Mutating an antibody Fv against 5-carboxymethyl-2-hydroxymuconate isomerase

The target is 5-carboxymethyl-2-hydroxymuconate isomerase from Ferrimonas balearica, or possibly one domain of it: MPHLVLEYNEYLINDDALPGILTELHNSALASGEFSAGAIKVRALPVRQALVGGEPAPFAHLTLAILPGRNDATKDALSERLLETLHSVLPPVAAASVEIAELNHYRKWTAAD

The starting Fv, with VH and VL each numbered sequentially: VH: QVHLQQSGAELMKPGASVKISCKATGYTFTSHRMEWVKQRPGHGLEWLGEIAPANGFTHYNEKFKGKATFTTDTSSNTAYMQLSSLTSEDSAVYYCSRTSYRKRPEYWGQGTSVTVSS VL: DIVMTQATPSIPVTPGESVSISCRSNKSLPPDDGDYELYWFLQRPGQSPRLLIFRVSNRASGVPDRFSGSGSGTAFTLRISRVEAADVGIYFCLQVLQGPYTFGAGTKLELK

Predicted starting complex, target first:
């Protein structure tokens, strides 16, 4: 059930490039072997104003939200994989980061077929 | 095994343009950026910039913006650099290198010598 | 721009000696997550550069443990113990903290 949420300065990535970046993040998460394709949810949140080191500058931050239970080595591998993917698809940024967030209490439903 | 194979040496006249290639094998071409480095005797190594093959984003050293242009062809796993308006100062060996966020330029091509006759 | 200075352009050595190669930056290279963005390369005659050390002190794959890196702030050192004939060449440092990424001018290691 992973949620991938990309926060980025809105001037960093134009609308034409953003869908491809989200697709690469999806593909990276899938290639980890940790998630089924249908469970992966990827989205982007544009940030209007941002500071890095006290100065206006673009950055990107990716949160991978997952259920608890994976060990540290698996979480390290996931964050390293996703950070490399960001490095391979982003324009120049002052900073980029990935965090793993474990969801304590989570429920969902999906459309039945 | 990661391997970067560059095109052969070029002998050029001033004012011309040249395009050199860097063919990548041994990894998924779109998974890492490709960067370019210039080496002249007495000037050491100069970073020219990089390109992201996944989407074509570029990051140029401002000193070389307008001189160097980076492109890729993902169907052939090949990165290209074009140098325009050649002068004797462009005579150098040019390297491509695959970069990553942690190890930066770990894998290098063999280099392409460009000689501009003056 | 961040300027990387390798003050010693050439160091003559005898095989079996230990040597240190210095690299200094004109700005502090503060760590990101505790790692400095400082790298060392060797270019043997007629060859492309080869990564030796990434992020100050981590040896690249296949690099013997007689190569070690250290340093912080503005001052960094590559140490080579028990120098061998195959170690001759030019050693470069590189910073990747801030674009444009910049190399030192190099320190040539040559046999006496």
């Amino acid at each position: 059930m992973p949620h991938l949420v990309l926060e980025y300065n809105e001037y960093l990535i134009n609308d034409d490039a953003l869908p491809g970046i989200l697709t690469e993040l999806h593909n990276s998460a899938l290639a980890s072997g940790e998630f089924s394709a249908g469970a992966i949810k990827v989205r982007a949140l544009p940030v209007r104003q941002a500071l890095v080191g006290g100065e206006p500058a673009p950055f990107a931050h990716l949160t991978l939200a997952i259920l608890p239970g994976r060990n540290d080595a698996t979480k390290d591998a996931l964050s390293e994989r996703l950070l490399e993917t960001l490095h391979s698809v982003l324009p120049p940024v002052a900073a980029a980061s990935v965090e793993i967030a474990e969801l304590n209490h989570y429920r969902k439903w999906t459309a039945a077929d | 095994q990661v391997h970067l194979q560059q095109s052969g040496a070029e002998l050029m006249k001033p004012g011309a343009s040249v395009k050199i290639s860097c063919k990548a094998t041994g990894y998924t071409f779109t998974s890492h950026r490709m960067e370019w480095v210039k080496q002249r005797p007495g000037h050491g190594l100069e970073w020219l910039g990089e390109i992201a093959p996944a989407n074509g984003f570029t990051h140029y050293n401002e000193k070389f913006k307008g001189k160097a242009t980076f492109t890729t062809d993902t169907s052939s796993n090949t990165a290209y650099m074009q140098l325009s308006s050649l002068t004797s100062e462009d005579s150098a060996v040019y390297y491509c290198s695959r970069t990553s966020y942690r190890k930066r330029p770990e894998y290098w091509g063999q280099g392409t010598s460009v000689t501009v006759s003056s | 721009d961040i300027v990387m200075t390798q003050a010693t352009p050439s160091i003559p050595v005898t095989p079996g000696e230990s040597v240190s190669i210095s690299c200094r930056s004109n700005k502090s290279l503060p760590p990101d997550d505790g790692d400095y963005e400082l790298y060392w390369f060797l270019q043997r005659p007629g060859q492309s550069p080869r990564l030796l050390i990434f992020r100050v002190s981590n040896r690249a794959s296949g690099v013997p443990d007689r190569f070690s890196g250290s340093g912080s702030g503005t001052a960094f050192t590559l140490r080579i113990s028990r120098v061998e004939a195959a170690d001759v060449g030019i050693y470069f440092c590189l910073q990747v903290l801030q674009g444009p990424y910049t190399f030192g001018a190099g320190t040539k290691l040559e046999l006496k």

Every structure here, and every gain, loss or tie in binding, is a computed estimate and not a measurement.

If the starting Fv takes on VH H59Y, its engagement with the target will likely be preserved. VH His59, in CDR-H2, rests against Pro92 in a target loop, and tyrosine makes the same contact. Both side chains offer a flat aromatic face to the proline ring, which may be all this spot requires. With no predicted gain, the starting design remains the parent, the best design so far and the one each new mutant is built on and compared with.

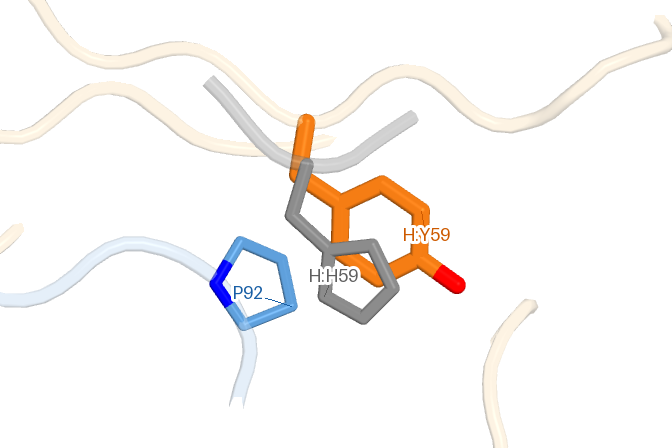
VH H59Y beside target Pro92, with the old side chain in gray, the new one in orange and the target in blue. Throughout, dashed lines are the polar contacts of just the one model drawn; the text follows the consensus of the predictions, so the two can differ.

The short version for VH H59L: worse predicted binding. Leucine still reaches target Pro92, as histidine does, so the contacts alone do not explain the drop. Since tyrosine is tolerated, one reasonable inference is that a flat ring fits against this proline better than a branched aliphatic group does. VH His59 stays.

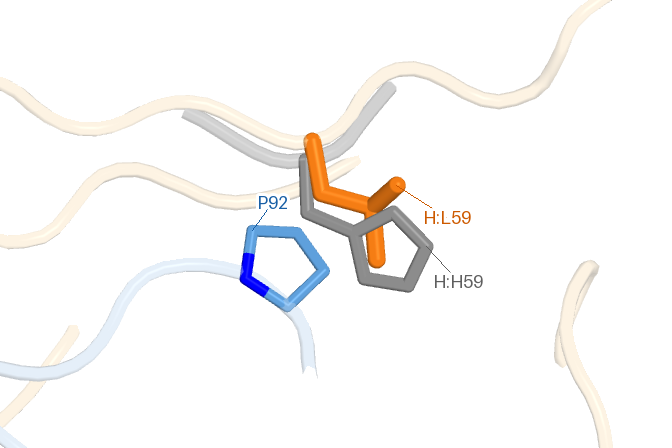
VH H59L next to target Pro92.

The VH F29L mutant is thought to be better able to bind the target. Neither phenylalanine nor leucine makes a steady target contact from this CDR-H1 position, and the differences appear elsewhere. VH Arg33 gives up a hydrogen bond to the backbone of target Leu90, gains one to target His87 and comes to lie against target Pro92. VH Glu50 also picks up a contact with that proline.

Residue 29 usually points into an antibody's own core and supports CDR-H1, so a smaller hydrophobic side chain may let the loop settle differently. This mutant becomes the parent.

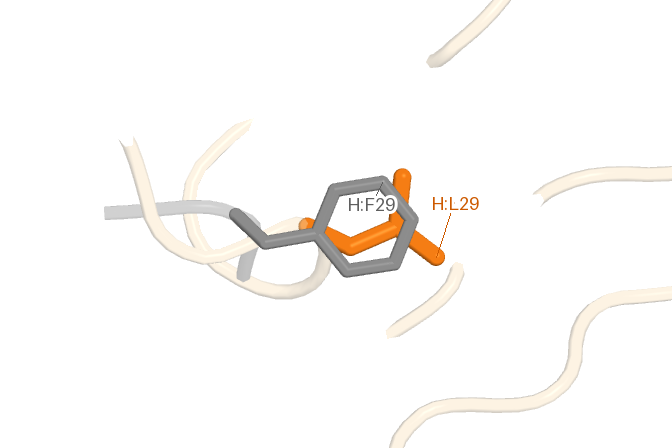
VH F29L, with no target residue near enough to be drawn.

If the parent takes on VH Y101R, its engagement with the target will likely be severely impaired. VH Tyr101, in CDR-H3, lies along a target helix, touching Glu80, Leu83, Glu84 and His87, while its backbone hydrogen-bonds to Glu84. With arginine, the Fv can no longer be placed reliably on the target, so there are no new contacts to read. The nearby glutamates might seem to invite a positive charge, but the broad ring apparently supplies a fit that charge cannot replace. The tyrosine is kept.

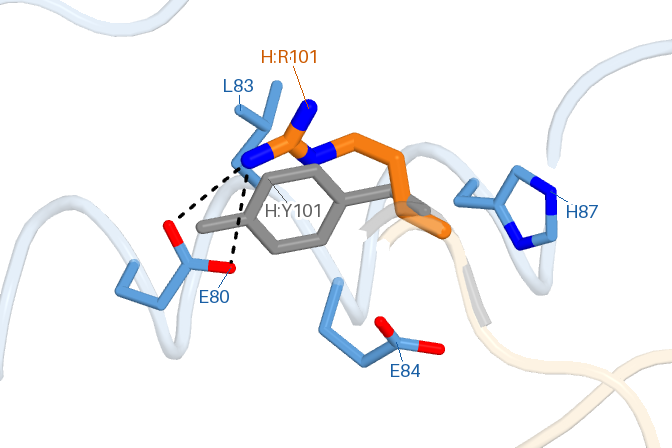
VH Y101R with target Glu80, Leu83, Glu84 and His87.

The short version for VH R104S: binding is predicted to be weaker. VH Arg104, also in CDR-H3, hydrogen-bonds to target His87, whereas serine makes no lasting contact and is presumably too short to reach. The hydrogen bond that VH Arg33 gained to the same histidine disappears too. This suggests that the polar contacts around target His87 depend on one another. The parent is unchanged.

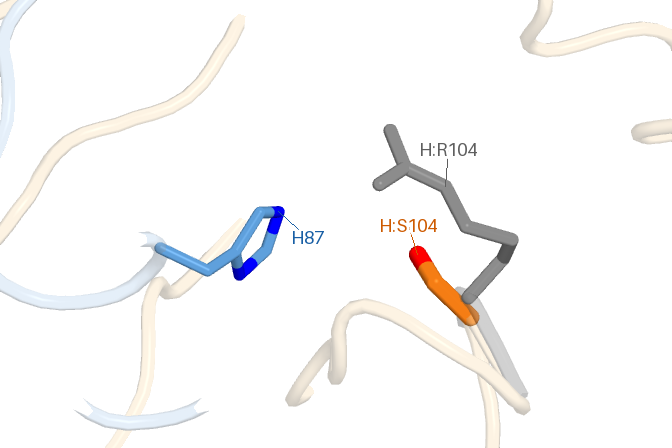
VH R104S and target His87.

The VH S100R mutant is thought to be far less able to bind the target. VH Ser100 only grazes target Glu84 and His87, and arginine in its place leaves the model without a dependable binding arrangement. A light contact need not mean spare room. The serine sits directly beside VH Tyr101, and a long side chain here may crowd the target helix or distort CDR-H3. The mutation is dropped.

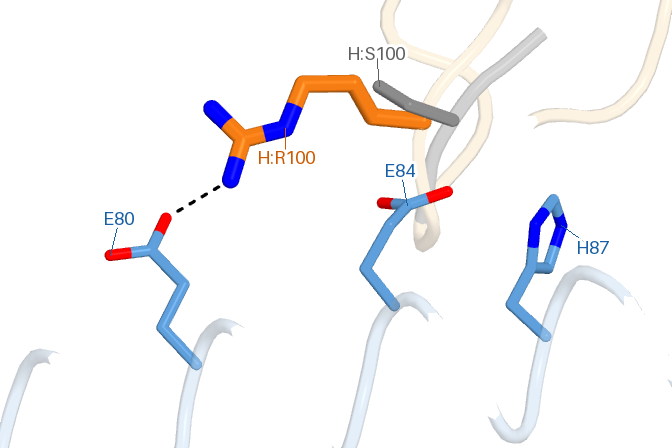
VH S100R near target Glu80, Glu84 and His87.

With VH F57M, engagement with the target will likely be greatly impaired. VH Phe57, in CDR-H2, covers a nonpolar patch made of target Ala17, Val89, Leu90 and Pro91. The methionine mutant yields no trustworthy complex. Methionine is hydrophobic too, but it is narrow and flexible, and the patch probably needs a wide, rigid ring to span it. The parent keeps its phenylalanine.

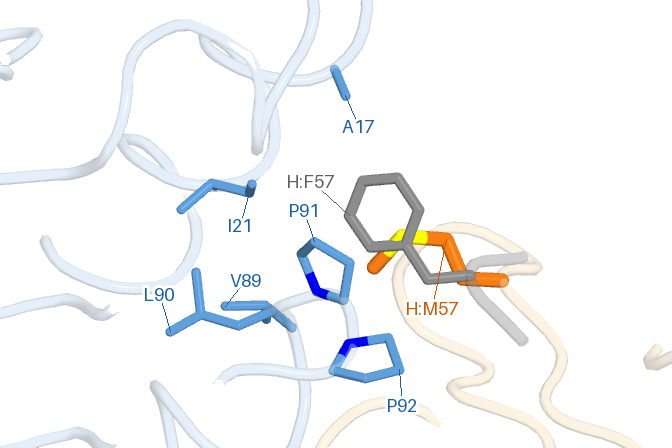
VH F57M among target Ala17, Ile21, Val89, Leu90, Pro91 and Pro92.

The short version for VH S100Q: much worse binding is expected. Where serine brushes target Glu84 and His87, glutamine, like arginine before it, leaves the position of the whole Fv uncertain. Because glutamine is neutral, positive charge cannot be the common cause. Both replacements are considerably longer than serine, which makes size the simpler inference. VH Ser100 stays.

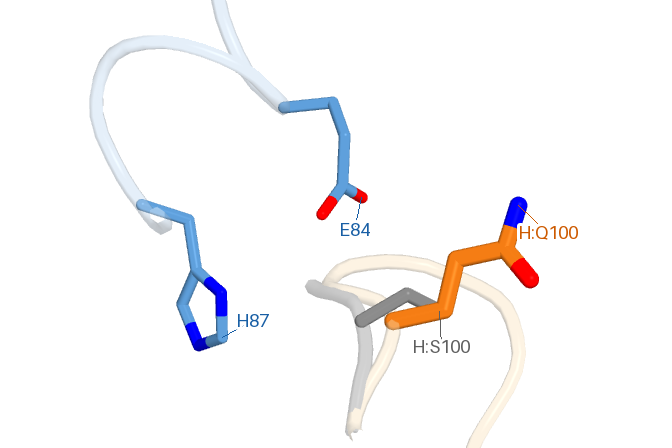
VH S100Q beside target Glu84 and His87.

The VH N55I mutant is thought to be much less able to bind the target. In the parent, VH Asn55 of CDR-H2 hydrogen-bonds to the backbone of target Val89. Isoleucine has no polar side-chain atoms for such a bond, and no convincing complex emerges with it. Asparagine also tolerates turn conformations that are difficult for a β-branched residue, so the cost may come from the lost bond, the loop shape or both. The asparagine is retained.

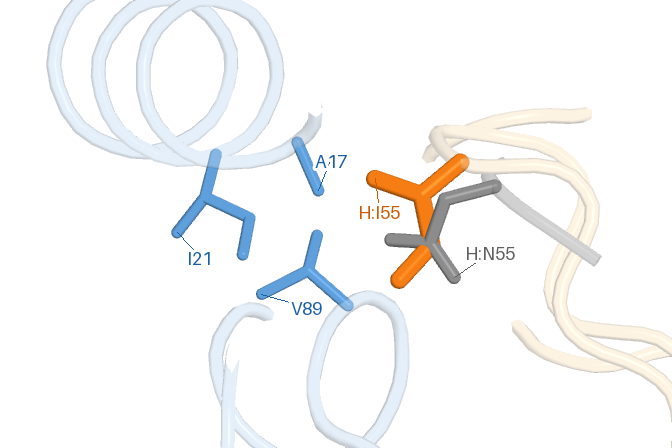
VH N55I with target Ala17, Ile21 and Val89.

If the parent takes on VH R33G, its engagement with the target will likely be badly impaired. VH Arg33, in CDR-H1, hydrogen-bonds to both the backbone and the side chain of target His87, and it leans against that histidine and target Pro92. It thus bridges the target helix and the loop that follows. Glycine removes the entire side chain, and the model finds no reliable way to seat the Fv, plausibly because that bridge is gone. The parent stands.

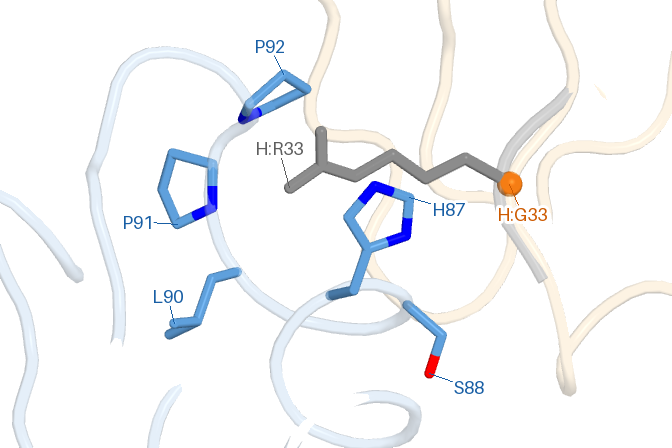
VH R33G laid onto the parent's pose, with target His87, Ser88, Leu90, Pro91 and Pro92.

The short version for VH Y101Q: poorer predicted binding. Glutamine keeps the backbone hydrogen bond to target Glu84 and still touches target Leu83 and His87, but it lacks the tyrosine's packing against target Glu80 and Glu84. Elsewhere, VH Arg33 trades its bond to the His87 side chain for one to the target Leu90 backbone, and VH His59 loses touch with target Val93.

The predicted loss is milder than with arginine, yet both mutants suggest that a flexible polar chain covers this helix less well than an aromatic ring. VH Tyr101 stays.

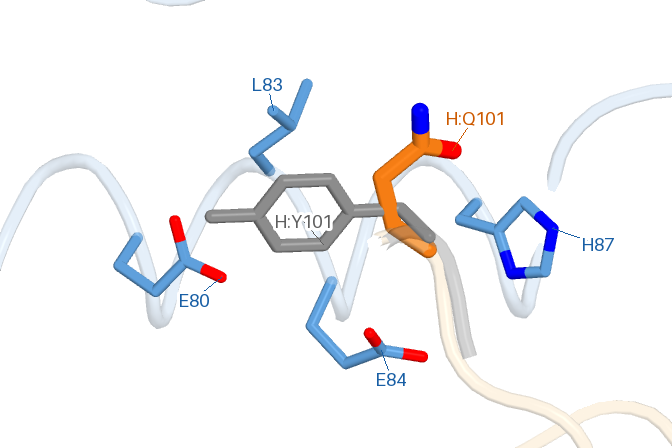
VH Y101Q against target Glu80, Leu83, Glu84 and His87.

The VH T99V mutant is thought to be about as able to bind the target as the parent. Threonine and valine have nearly the same shape, and from this CDR-H3 position each makes only glancing contact with target Glu84 and His87. The threonine hydroxyl therefore seems to contribute little. VH Phe57 loses its contact with target Ala17, at no evident overall cost. The mutation is not carried forward.

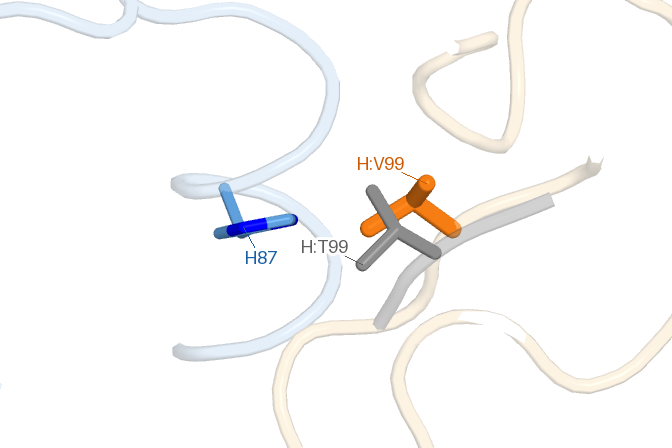
VH T99V near target His87.

With VH R33D, engagement with the target will likely be sharply impaired. The arginine's hydrogen bonds to target His87 and its contact with target Pro92 give way to a complex that cannot be modelled with any assurance. Aspartate is short and negative, and it cannot donate a hydrogen bond to a backbone carbonyl. Since glycine fares as poorly, we need not invoke charge repulsion: losing arginine's reach and donor groups could account for both results. VH Arg33 is kept.

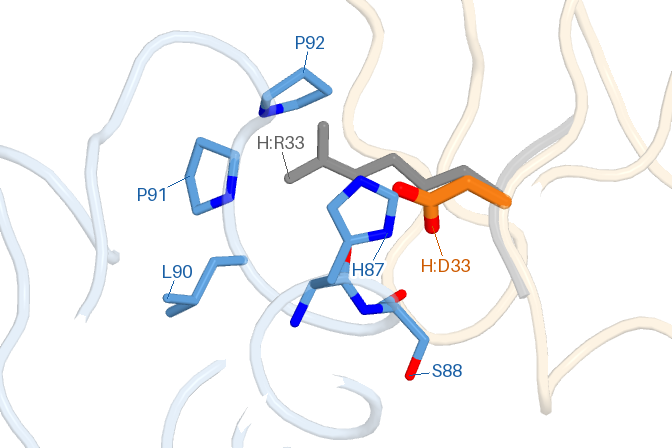
VH R33D superposed on the parent's pose, alongside target His87, Ser88, Leu90, Pro91 and Pro92.

The short version for VH H32T: far worse binding is expected. VH His32, in CDR-H1, lies against target Glu84, and with threonine the Fv has no well-defined position on the target. So modest a contact does not readily explain so large a change. The histidine may also help shape the loop that presents VH Arg33, though this mutant cannot establish that. The parent is unchanged.

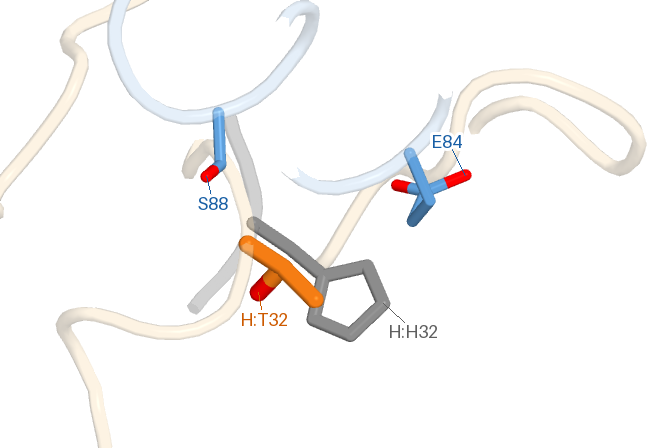
VH H32T with target Glu84 and Ser88.

The VH A54L mutant is thought to be far better able to bind the target. VH Ala54, in CDR-H2, only skims target Ser88 and Val89. Leucine extends to target Gly20, Ile21 and Glu24 and settles against Val89. A glycine in a helix leaves a hollow on the surface, and with isoleucine and valine nearby, this one looks well suited to a larger hydrophobic side chain.

The neighbors adjust as well. VH Asn55 moves its hydrogen bond from the backbone of target Val89 to that of target Ala17, against which it now rests, and VH Phe57 lets go of Val89. Compare VH Ser100, where an equally light contact apparently leaves no room to grow. This mutant, carrying VH F29L/A54L, becomes the parent.

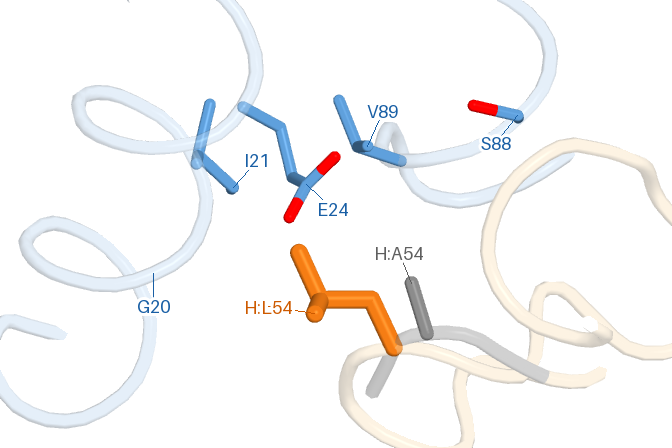
VH A54L among target Gly20, Ile21, Glu24, Ser88 and Val89.

If this parent takes on VH F57W, its engagement with the target will likely be preserved. Tryptophan keeps the phenylalanine's contacts with target Ala17, Leu90 and Pro91 and adds Ile13 and Ile21. VH Ala52 comes to touch target Pro92, and VH Arg102 forms a salt bridge with target Glu80, but VH Asn55 loses its hydrogen bond to the target Ala17 backbone. The gains and the loss may offset each other, so more contacts need not mean better predicted binding. Taken with the methionine mutant, the result points to a preference for an aromatic ring. VH Phe57 stays.

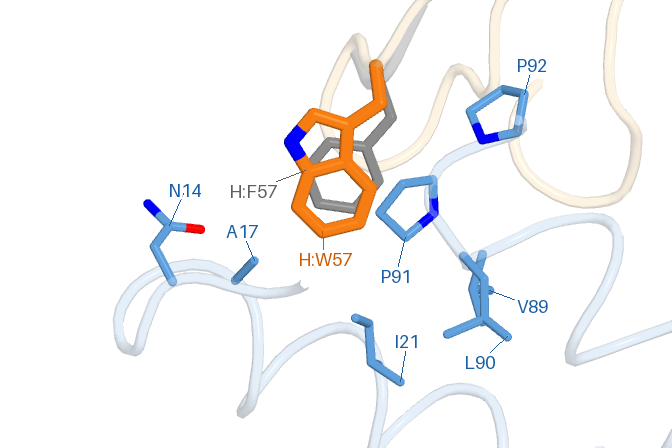
VH F57W with target Asn14, Ala17, Ile21, Val89, Leu90, Pro91 and Pro92.

The best design overall is VH F29L/A54L, with VL unchanged. Its interface is modelled with confidence, and it is predicted to bind far better than the starting Fv.

Its sequence is: VH: QVHLQQSGAELMKPGASVKISCKATGYTLTSHRMEWVKQRPGHGLEWLGEIAPLNGFTHYNEKFKGKATFTTDTSSNTAYMQLSSLTSEDSAVYYCSRTSYRKRPEYWGQGTSVTVSS VL: DIVMTQATPSIPVTPGESVSISCRSNKSLPPDDGDYELYWFLQRPGQSPRLLIFRVSNRASGVPDRFSGSGSGTAFTLRISRVEAADVGIYFCLQVLQGPYTFGAGTKLELK

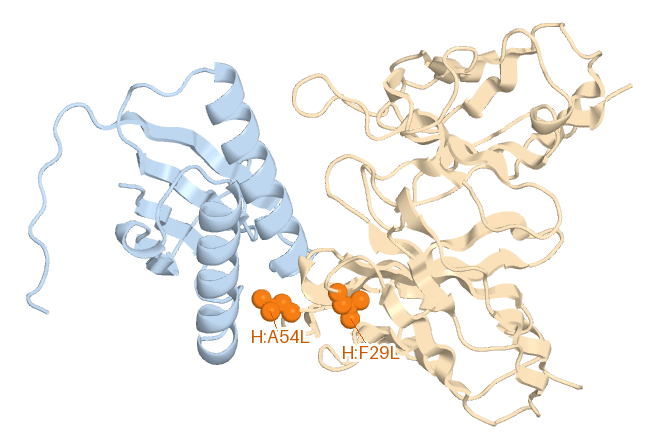
The whole final complex, with the target in pale blue, the Fv in pale orange and the side chains that differ from the start as orange spheres.

The predictions favor a binder that uses its VH loops to cover the target's helical surface from Glu80 to Val89, the loop from Leu90 to Val93 and the helical patch from Ala17 to Glu24. They favor tyrosine at VH 101 along the helix and arginine at VH 33 to hydrogen-bond with target His87, apparently helped by VH Arg104. In CDR-H2 they favor leucine at VH 54 beside target Gly20 and Ile21, asparagine at VH 55 to reach the target backbone, phenylalanine or tryptophan at VH 57, and histidine or tyrosine at VH 59 against target Pro92. Within CDR-H1, they prefer leucine to phenylalanine at VH 29 and histidine to threonine at VH 32.

The same predictions argue against long side chains at VH 100, against shortening either of those arginines, against isoleucine at VH 55, and against replacing the rings at VH 57, 59 and 101 with nonaromatic chains. The largest predicted gain comes from adding hydrophobic bulk where the target appears to have room for it.